# Stepwise changes to an antibody Fv against the Glu S.griseus protease inhibitor

The target was the Glu S.griseus protease inhibitor from Mesangiospermae.

Target sequence: MTDVCSDTGKSSWPELVGISGEVAVQIIVRENPKVRSTIVKEGMMVTMDFRCDRVRVWVDKYGIVKDIPQIG

Starting Fv, with heavy (HC) and light (LC) chains each numbered sequentially: VH: QVQLKESGPGLVAPSQSLSITCTVSGFSDDDGYINWIRQPPGKGLEWLGMIITDDKAVYNSALKSRLSITKDNSKSQVFLKMNSLQTDDTARYYCARLEIESVYDYYLGYWGQGTLVTVSA VL: DIQMTQTTSSLSASLGDRVTISCRASHDIYNLLNWYQQKPDGTLKLLIYYTSNLYSGVPSRFSGSGSGTDYSLTISNLEQEDVATYFCQQYLNTPRTFGGGTKLEIK

A model of the two together, with the target as the first chain:
């Protein structure tokens, strides 16, 4: 099944759960240069839209990735 | 004064469950990200998982279906539970605290002494 | 999962020797690699973090190097207290995986 963003390359990074969000952002952009990636801290409000060029990295209070980073 | 100490059952029968406690003391802030690692006799180290938040952990996918890592903040204790034990689960089990010093400086800086668990009839 | 391979499981050397322990990752790990020492009594401690940084209190005869998939730990001027098993560990992603270990003995 092709996803909505069929020309974006790698779209999900389940292997990054449990590492530093700062490191995760760097890896994501290196592995898929077509996306921008940002840290989203626990409790932050974010827009509910969908983007093919964005990967949000949700972190806990110490900056550890707590959810699978993915395009959206 | 910083100490991690594992406490486990020693001997467990096959098909039973393992419960090991890591008691954490001496840290001024919080107990940190406690990891579980095991080592079968004569073999290497296998990472089992890490507590992330009070009730969320990340697990080694090869063992995920049998593992549960939980925490009791009031006692500074982290618990490892493993179900459906077999003889090849015989190992020394360690808890260790992940230290995060900077963006790239991540390591298991404090280790417990390890506790031997033998799975035998 | 990222596999870490230490092809030499056992190494024997003389006091004063220089030894090198190799570690290979199945994928580029971008220098996110640590080295741990396990003494014969089972005690584990960190030696080297982020490929080449010496942890506080570790003798300067230990050093680390590498990049990409290939990494190494070097012990110069080998001493009796260096009898131990040495493990590399990647921390790029989960699960954190260790090499199989290299046991160092003095002959």
């Amino acid at each position: 099944m092709t996803d909505v963003c069929s020309d974006t390359g790698k779209s999900s990074w389940p292997e990054l759960v449990g590492i530093s969000g700062e490191v995760a952002v760097q890896i994501i952009v290196r592995e898929n240069p077509k996306v921008r990636s940002t840290i989203v801290k626990e409790g932050m409000m974010v827009t509910m839209d969908f983007r093919c060029d964005r990967v949000r990295v949700w972190v806990d209070k110490y900056g550890i990735v707590k959810d699978i980073p993915q395009i959206g | 004064q910083v100490q991690l100490k594992e406490s486990g059952p020693g001997l467990v029968a096959p098909s039973q469950s393992l419960s090991i406690t890591c008691t954490v003391s001496g840290f001024s802030d919080d107990d940190g990200y406690i990891n579980w690692i095991r080592q079968p006799p004569g073999k290497g180290l296998e990472w089992l998982g890490m507590i992330i938040t009070d009730d969320k952990a990340v697990y080694n996918s090869a063992l995920k279906s049998r593992l549960s890592i939980t925490k009791d903040n009031s006692k500074s204790q982290v618990f490892l539970k493993m179900n459906s034990l077999q003889t090849d689960d015989t190992a020394r089990y360690y808890c260790a605290r992940l230290e995060i010093e900077s963006v790239y400086d991540y390591y298991l800086g404090y280790w417990g002494q390890g506790t031997l668990v033998t799975v035998s009839a | 999962d990222i596999q870490m391979t230490q092809t030499t499981s056992s190494l024997s050397a003389s006091l004063g020797d220089r030894v090198t322990i190799s570690c290979r990752a199945s994928h580029d790990i971008y220098n996110l690699l640590n080295w741990y020492q396990q003494k014969p009594d089972g005690t584990l401690k960190l030696l080297i973090y982020y490929t080449s940084n010496l942890y506080s209190g570790v003798p300067s005869r230990f050093s680390g190097s590498g990049s990409g998939t290939d990494y190494s730990l070097t012990i110069s001027n080998l001493e009796q207290e260096d009898v131990a098993t040495y493990f590399c560990q990647q921390y790029l992603n989960t699960p954190r995986t260790f090499g199989g270990g290299t046991k160092l003995e003095i002959k």

All structures and binding outcomes described here were predicted by computer, and none was measured.

## Heavy- and light-chain loops

In step 1, HC Y33F in CDR-H1 was predicted to be deleterious relative to the starting design, which served as the first reference. The change kept the aromatic ring and removed its hydrogen-bonding hydroxyl. Neither design could be placed reliably on the target, so no particular contact explained the result.

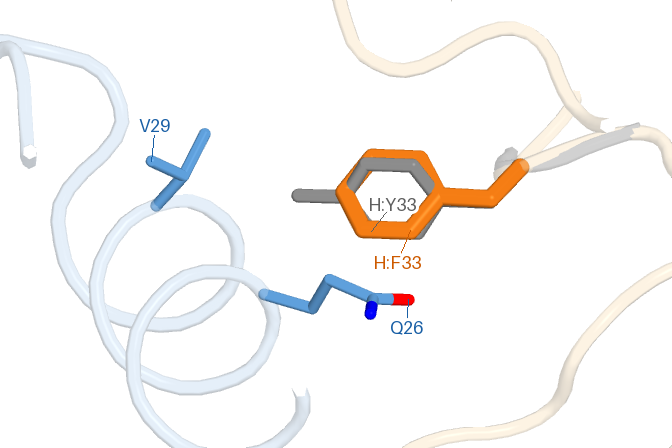
HC Y33F near target Q26 and V29, with the old binder laid onto the new pose, the old side chain in gray, the new one in orange and target residues in blue. In every panel, a dashed line is a polar contact in that particular model; a bond that most other predictions lack is treated as absent in the text.

Step 2 combined HC Y106G in CDR-H3 with LC L32I in CDR-L1, and predicted binding was weaker. Glycine removed a large side chain and allowed more backbone freedom, while isoleucine moved a branch closer to the backbone. The binding mode remained uncertain, and the two effects could not be separated.

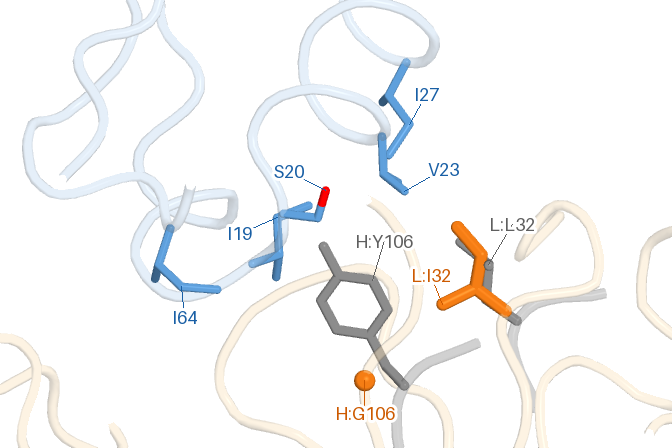
HC Y106G/LC L32I with target I19, S20, V23, I27 and I64.

With LC D28Y/R96I in step 3, the modelled interface deteriorated. Charged residues in CDR-L1 and CDR-L3 gave way to uncharged, more hydrophobic ones, but there was still no dependable pose from which to read a cause. The starting design remained the reference.

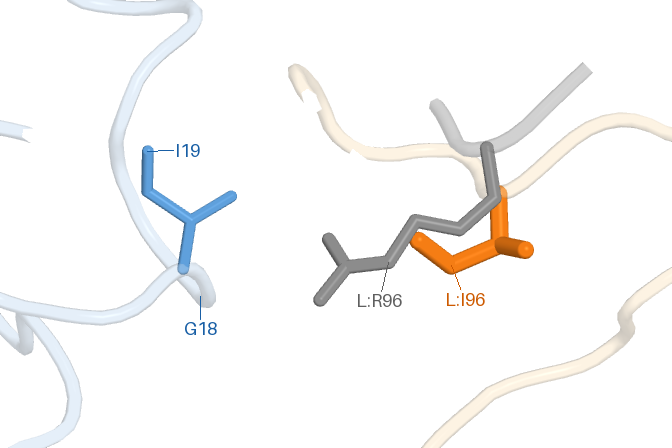
LC R96I with target G18 and I19.

Step 4 introduced LC N93I in CDR-L3 and was predicted to be beneficial. The Fv now adopted a well-defined pose, with LC I93 resting against target E15. Although glutamate ends in a charge, its stem offers nonpolar surface, which may have suited isoleucine better than the polar amide of asparagine. This variant became the reference.

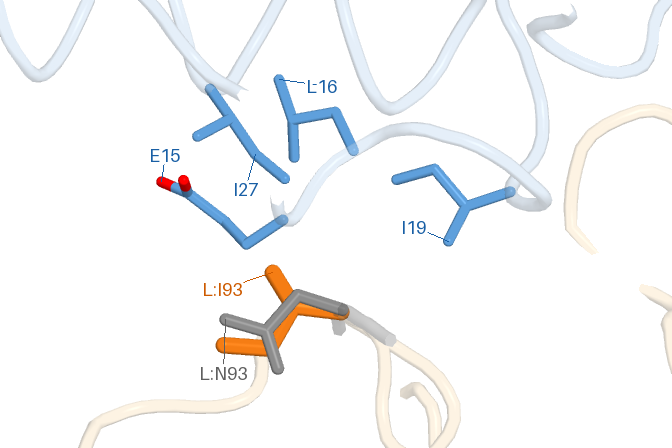
LC N93I with target E15, L16, I19 and I27.

## CDR-L1, CDR-L3 and CDR-H2

In step 5, LC Y30F/Y91M weakened predicted binding. LC Y30 had both packed against target R30 and hydrogen-bonded to it; phenylalanine preserved only the packing. LC Y91 in CDR-L3 had grazed target I19, whereas methionine made no persistent contact. Either loss could have contributed, as could altered packing within the Fv, and the pair was discarded.

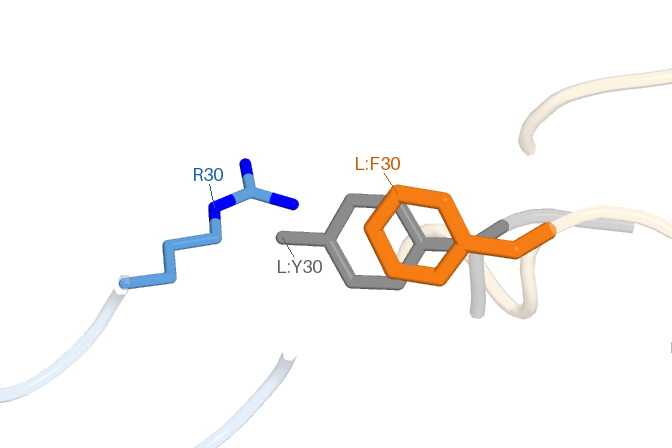
LC Y30F with target R30.

The modelled interface deteriorated sharply in step 6, with HC M50N/K56R in CDR-H2. In the reference, HC M50 lay against target G18, while HC K56 formed a salt bridge with target D67 and a hydrogen bond to the backbone of target K66. The variant had no reliable pose. Asparagine may have been too short and polar to cover the glycine, or arginine, despite retaining the charge, may have fitted poorly in place of lysine.

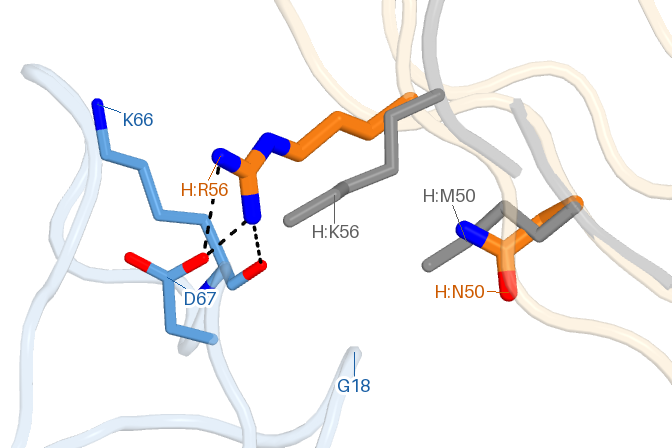
HC M50N/K56R with target G18, K66 and D67.

Step 7, HC M50T/LC L92F, was predicted to be strongly deleterious. The packing of HC M50 on target G18, and of LC L92 in CDR-L3 on target I27, gave way to an uncertain binding mode. Threonine has less reach than methionine, and phenylalanine needs more room than leucine, but this step alone could not show which mattered.

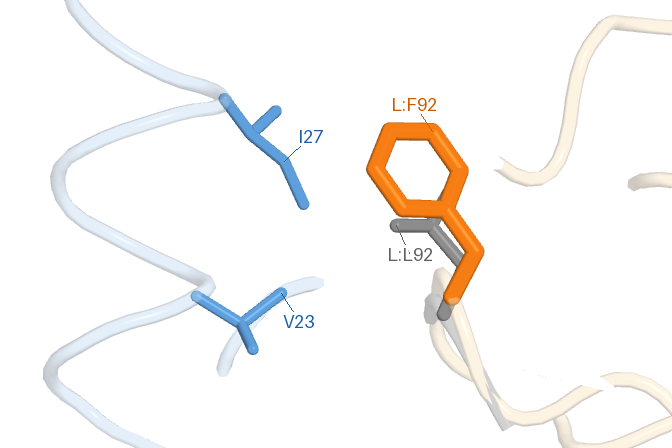
LC L92F with target V23 and I27, the variant being laid onto the earlier design's pose.

In step 8, LC L92P made predicted binding much weaker. Leucine had supplied a nonpolar partner for target I27, and with proline the Fv no longer settled into a defined position. Proline has a short reach and constrains the backbone, so it may have both withdrawn that packing and distorted the loop carrying LC I93.

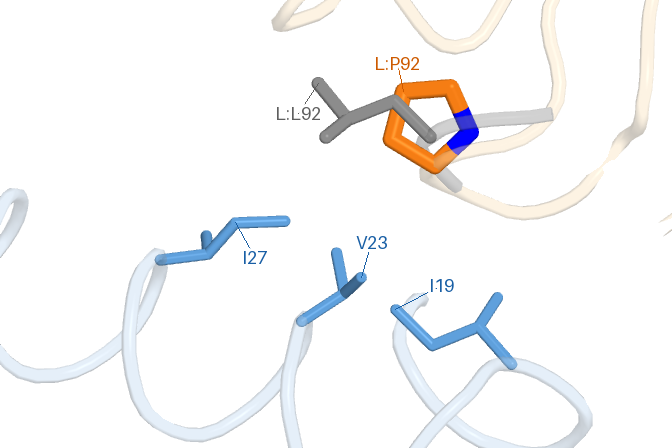
LC L92P with target I19, V23 and I27.

LC Y30R, in step 9, was predicted to be neutral. The tyrosine's packing and hydrogen bond with target R30 were replaced by a hydrogen bond to target Q26, and the new arginine sat close to the like charge of target R30. The new bond may have offset the lost contacts and the repulsion. The change was not retained.

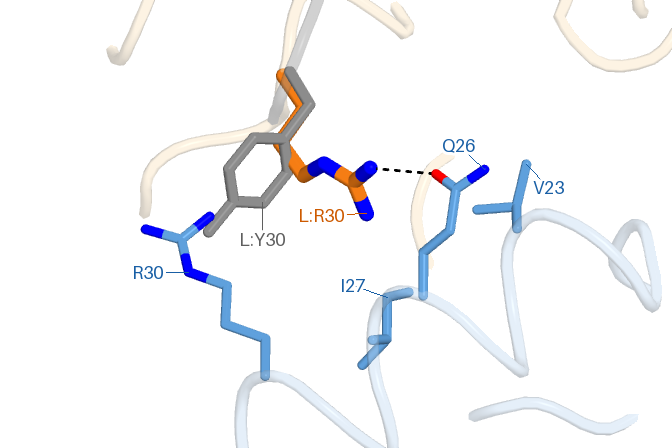
LC Y30R with target V23, Q26, I27 and R30.

Step 10 made the change HC V58T in CDR-H2, and predicted binding was essentially unchanged. Threonine, similar in shape to valine, kept the packing on target V17 and added a hydrogen bond to its backbone. However, LC T94 lost its own hydrogen bond to the V17 backbone, so one bond appeared simply to replace another. The step 4 design remained the reference.

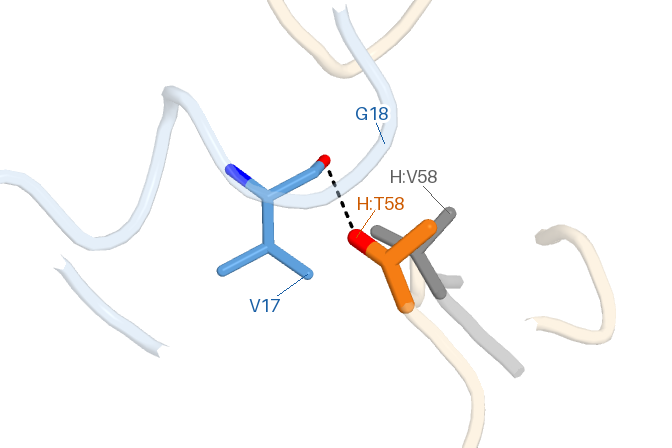
HC V58T with target V17 and G18.

## CDR-H3 and the surrounding loops

In step 11, HC K56H/Y106T caused a large deterioration of the modelled interface. HC K56 had engaged target D67 and the K66 backbone, and HC Y106 had packed on target S20 and I64; the variant could not be positioned with confidence. Histidine is shorter than lysine and mostly uncharged at neutral pH, making it a poor salt-bridge partner, while threonine offers much less surface than tyrosine. Neither change was isolated.

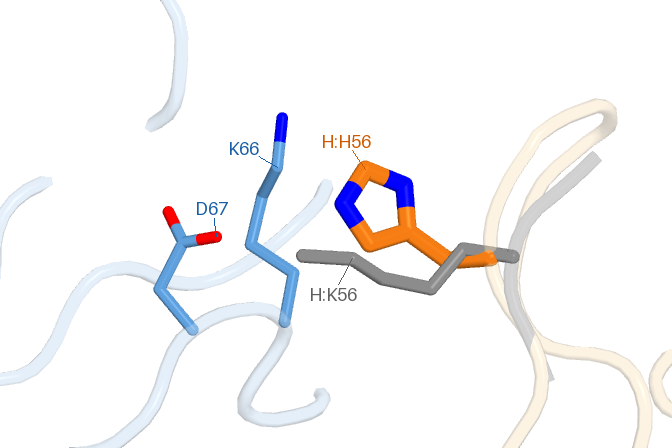
HC K56H with target K66 and D67.

Predicted binding was stronger in step 12, with HC Y106L. Leucine kept the packing on target S20 but gave up the tyrosine's contact with target I64, so added contacts did not explain the gain. A medium-sized aliphatic side chain may have fitted more comfortably here than the aromatic ring. The change was carried forward with LC N93I as the new reference.

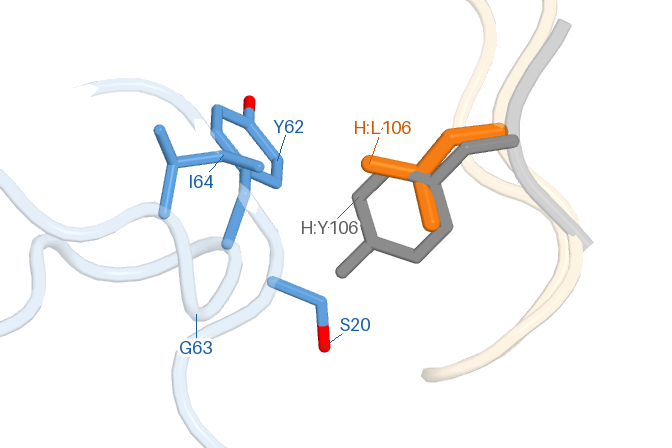
HC Y106L with target S20, Y62, G63 and I64.

With HC Y33H/LC Y30V in step 13, the modelled interface improved greatly. Like the tyrosine it replaced, HC H33 hydrogen-bonded to target D60 and packed on target Y62 and I64. LC V30 made no lasting contact, giving up the tyrosine's packing on target R30. Elsewhere, HC K56 exchanged its hydrogen bond to the target K66 backbone for packing against that residue, and LC T94 gained packing on target G18.

The smaller side chains may have let the Fv sit more snugly, although the gain could not be assigned to either change. Histidine notably preserved a hydrogen-bonding ability that the phenylalanine of step 1 had lacked. Both changes entered the reference.

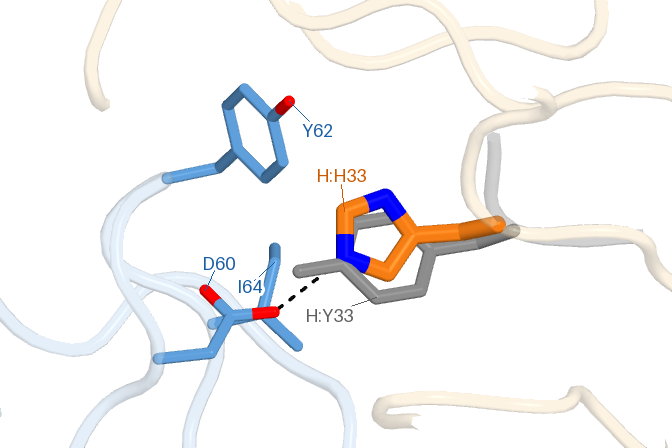
HC Y33H with target D60, Y62 and I64.

Step 14 introduced HC I52R in CDR-H2 and was predicted to be highly deleterious. Isoleucine had packed against target K66, and with arginine the defined pose was lost. A longer, positively charged side chain beside both target K66 and HC K56 plausibly brought crowding and repulsion. The reference was kept.

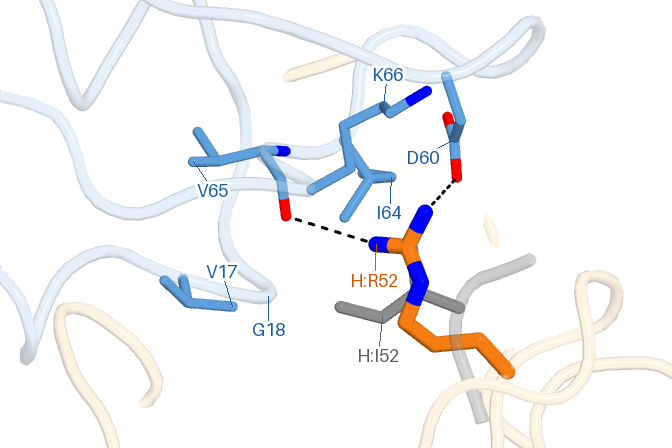
HC I52R with target V17, G18, D60, I64, V65 and K66.

In step 15, HC I100W/LC R96T left predicted binding far weaker. In CDR-H3, HC I100 had packed on target I64, whereas tryptophan lay against target Y62 instead. LC R96 had hydrogen-bonded to the backbone of target G18, while threonine had no stable contact with the target. HC K56 regained its bond to the target K66 backbone and HC L106 reached target I64, but these did not compensate. The bulky ring, the lost arginine bond or both may have been responsible, and neither change was kept.

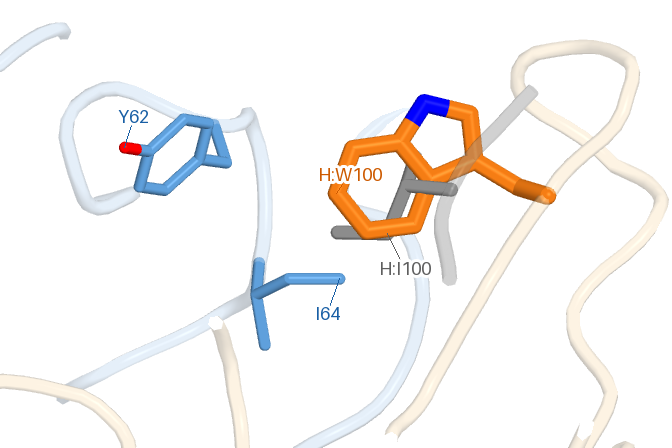
HC I100W with target Y62 and I64.

Step 16 applied LC L92F alone and was predicted to be neutral. Phenylalanine packed on target I27 as leucine had, although LC T94 lost a hydrogen bond to the target E15 backbone and its packing on target G18. This tolerance pointed toward HC M50T as the likelier cause of the decline in step 7, with the caveat that the reference had since changed. Leucine was retained.

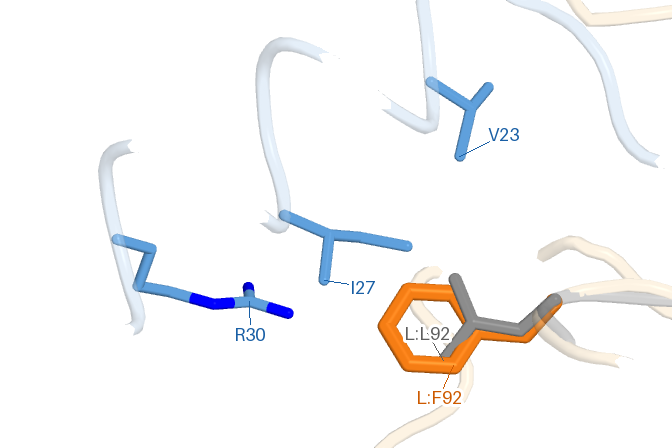
LC L92F with target V23, I27 and R30.

## The complete interface

The best design was that of step 13, carrying HC Y33H/Y106L and LC Y30V/N93I. It had a well-defined pose, and its predicted binding was much stronger than that of the starting Fv.

Final sequence: VH: QVQLKESGPGLVAPSQSLSITCTVSGFSDDDGHINWIRQPPGKGLEWLGMIITDDKAVYNSALKSRLSITKDNSKSQVFLKMNSLQTDDTARYYCARLEIESVYDLYLGYWGQGTLVTVSA VL: DIQMTQTTSSLSASLGDRVTISCRASHDIVNLLNWYQQKPDGTLKLLIYYTSNLYSGVPSRFSGSGSGTDYSLTISNLEQEDVATYFCQQYLITPRTFGGGTKLEIK

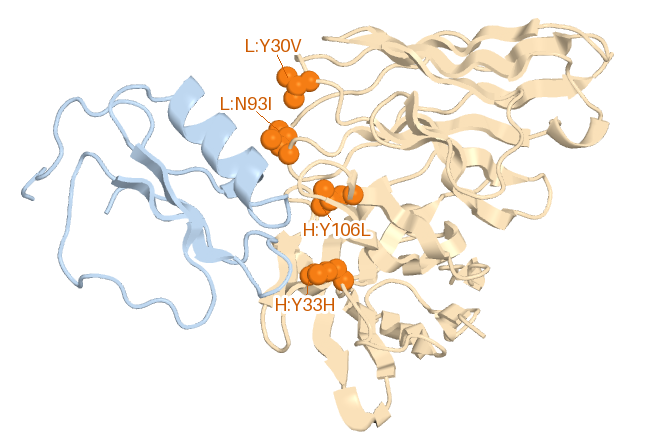
The whole final complex, with the target in pale blue, the binder in pale orange and side chains that differ from the start as orange spheres.

Along target E15 to G18, the predictions favored nonpolar packing combined with hydrogen bonds to the target backbone. LC I93 covered E15, HC M50 covered G18 and HC V58 met V17, where threonine served equally well. LC T94 and LC R96 supplied the backbone bonds.

From target S20 to I27, the model favored mainly hydrophobic partners: leucine at HC 106 against S20, and leucine or phenylalanine at LC 92 against I27. HC V103 and LC L32 packed on target E22 and V23, respectively, and HC Y104 hydrogen-bonded to target Q26, though none of these was varied alone. Contact between LC 30 and target R30 appeared dispensable.

From target D60 to D67, the favored arrangement was a compact hydrogen-bonding ring at HC 33 facing D60, isoleucines at HC 100 and HC 52 against I64 and K66, and lysine at HC 56 paired with D67. HC D30 added a hydrogen bond to target Y62.

The predictions argued most directly against proline at LC 92, arginine at HC 52 and, in the starting design, phenylalanine at HC 33. With less certainty, since they were tried only in pairs, they also disfavored short polar residues at HC 50, glycine or threonine at HC 106, tryptophan at HC 100, and replacement of HC K56 or LC R96.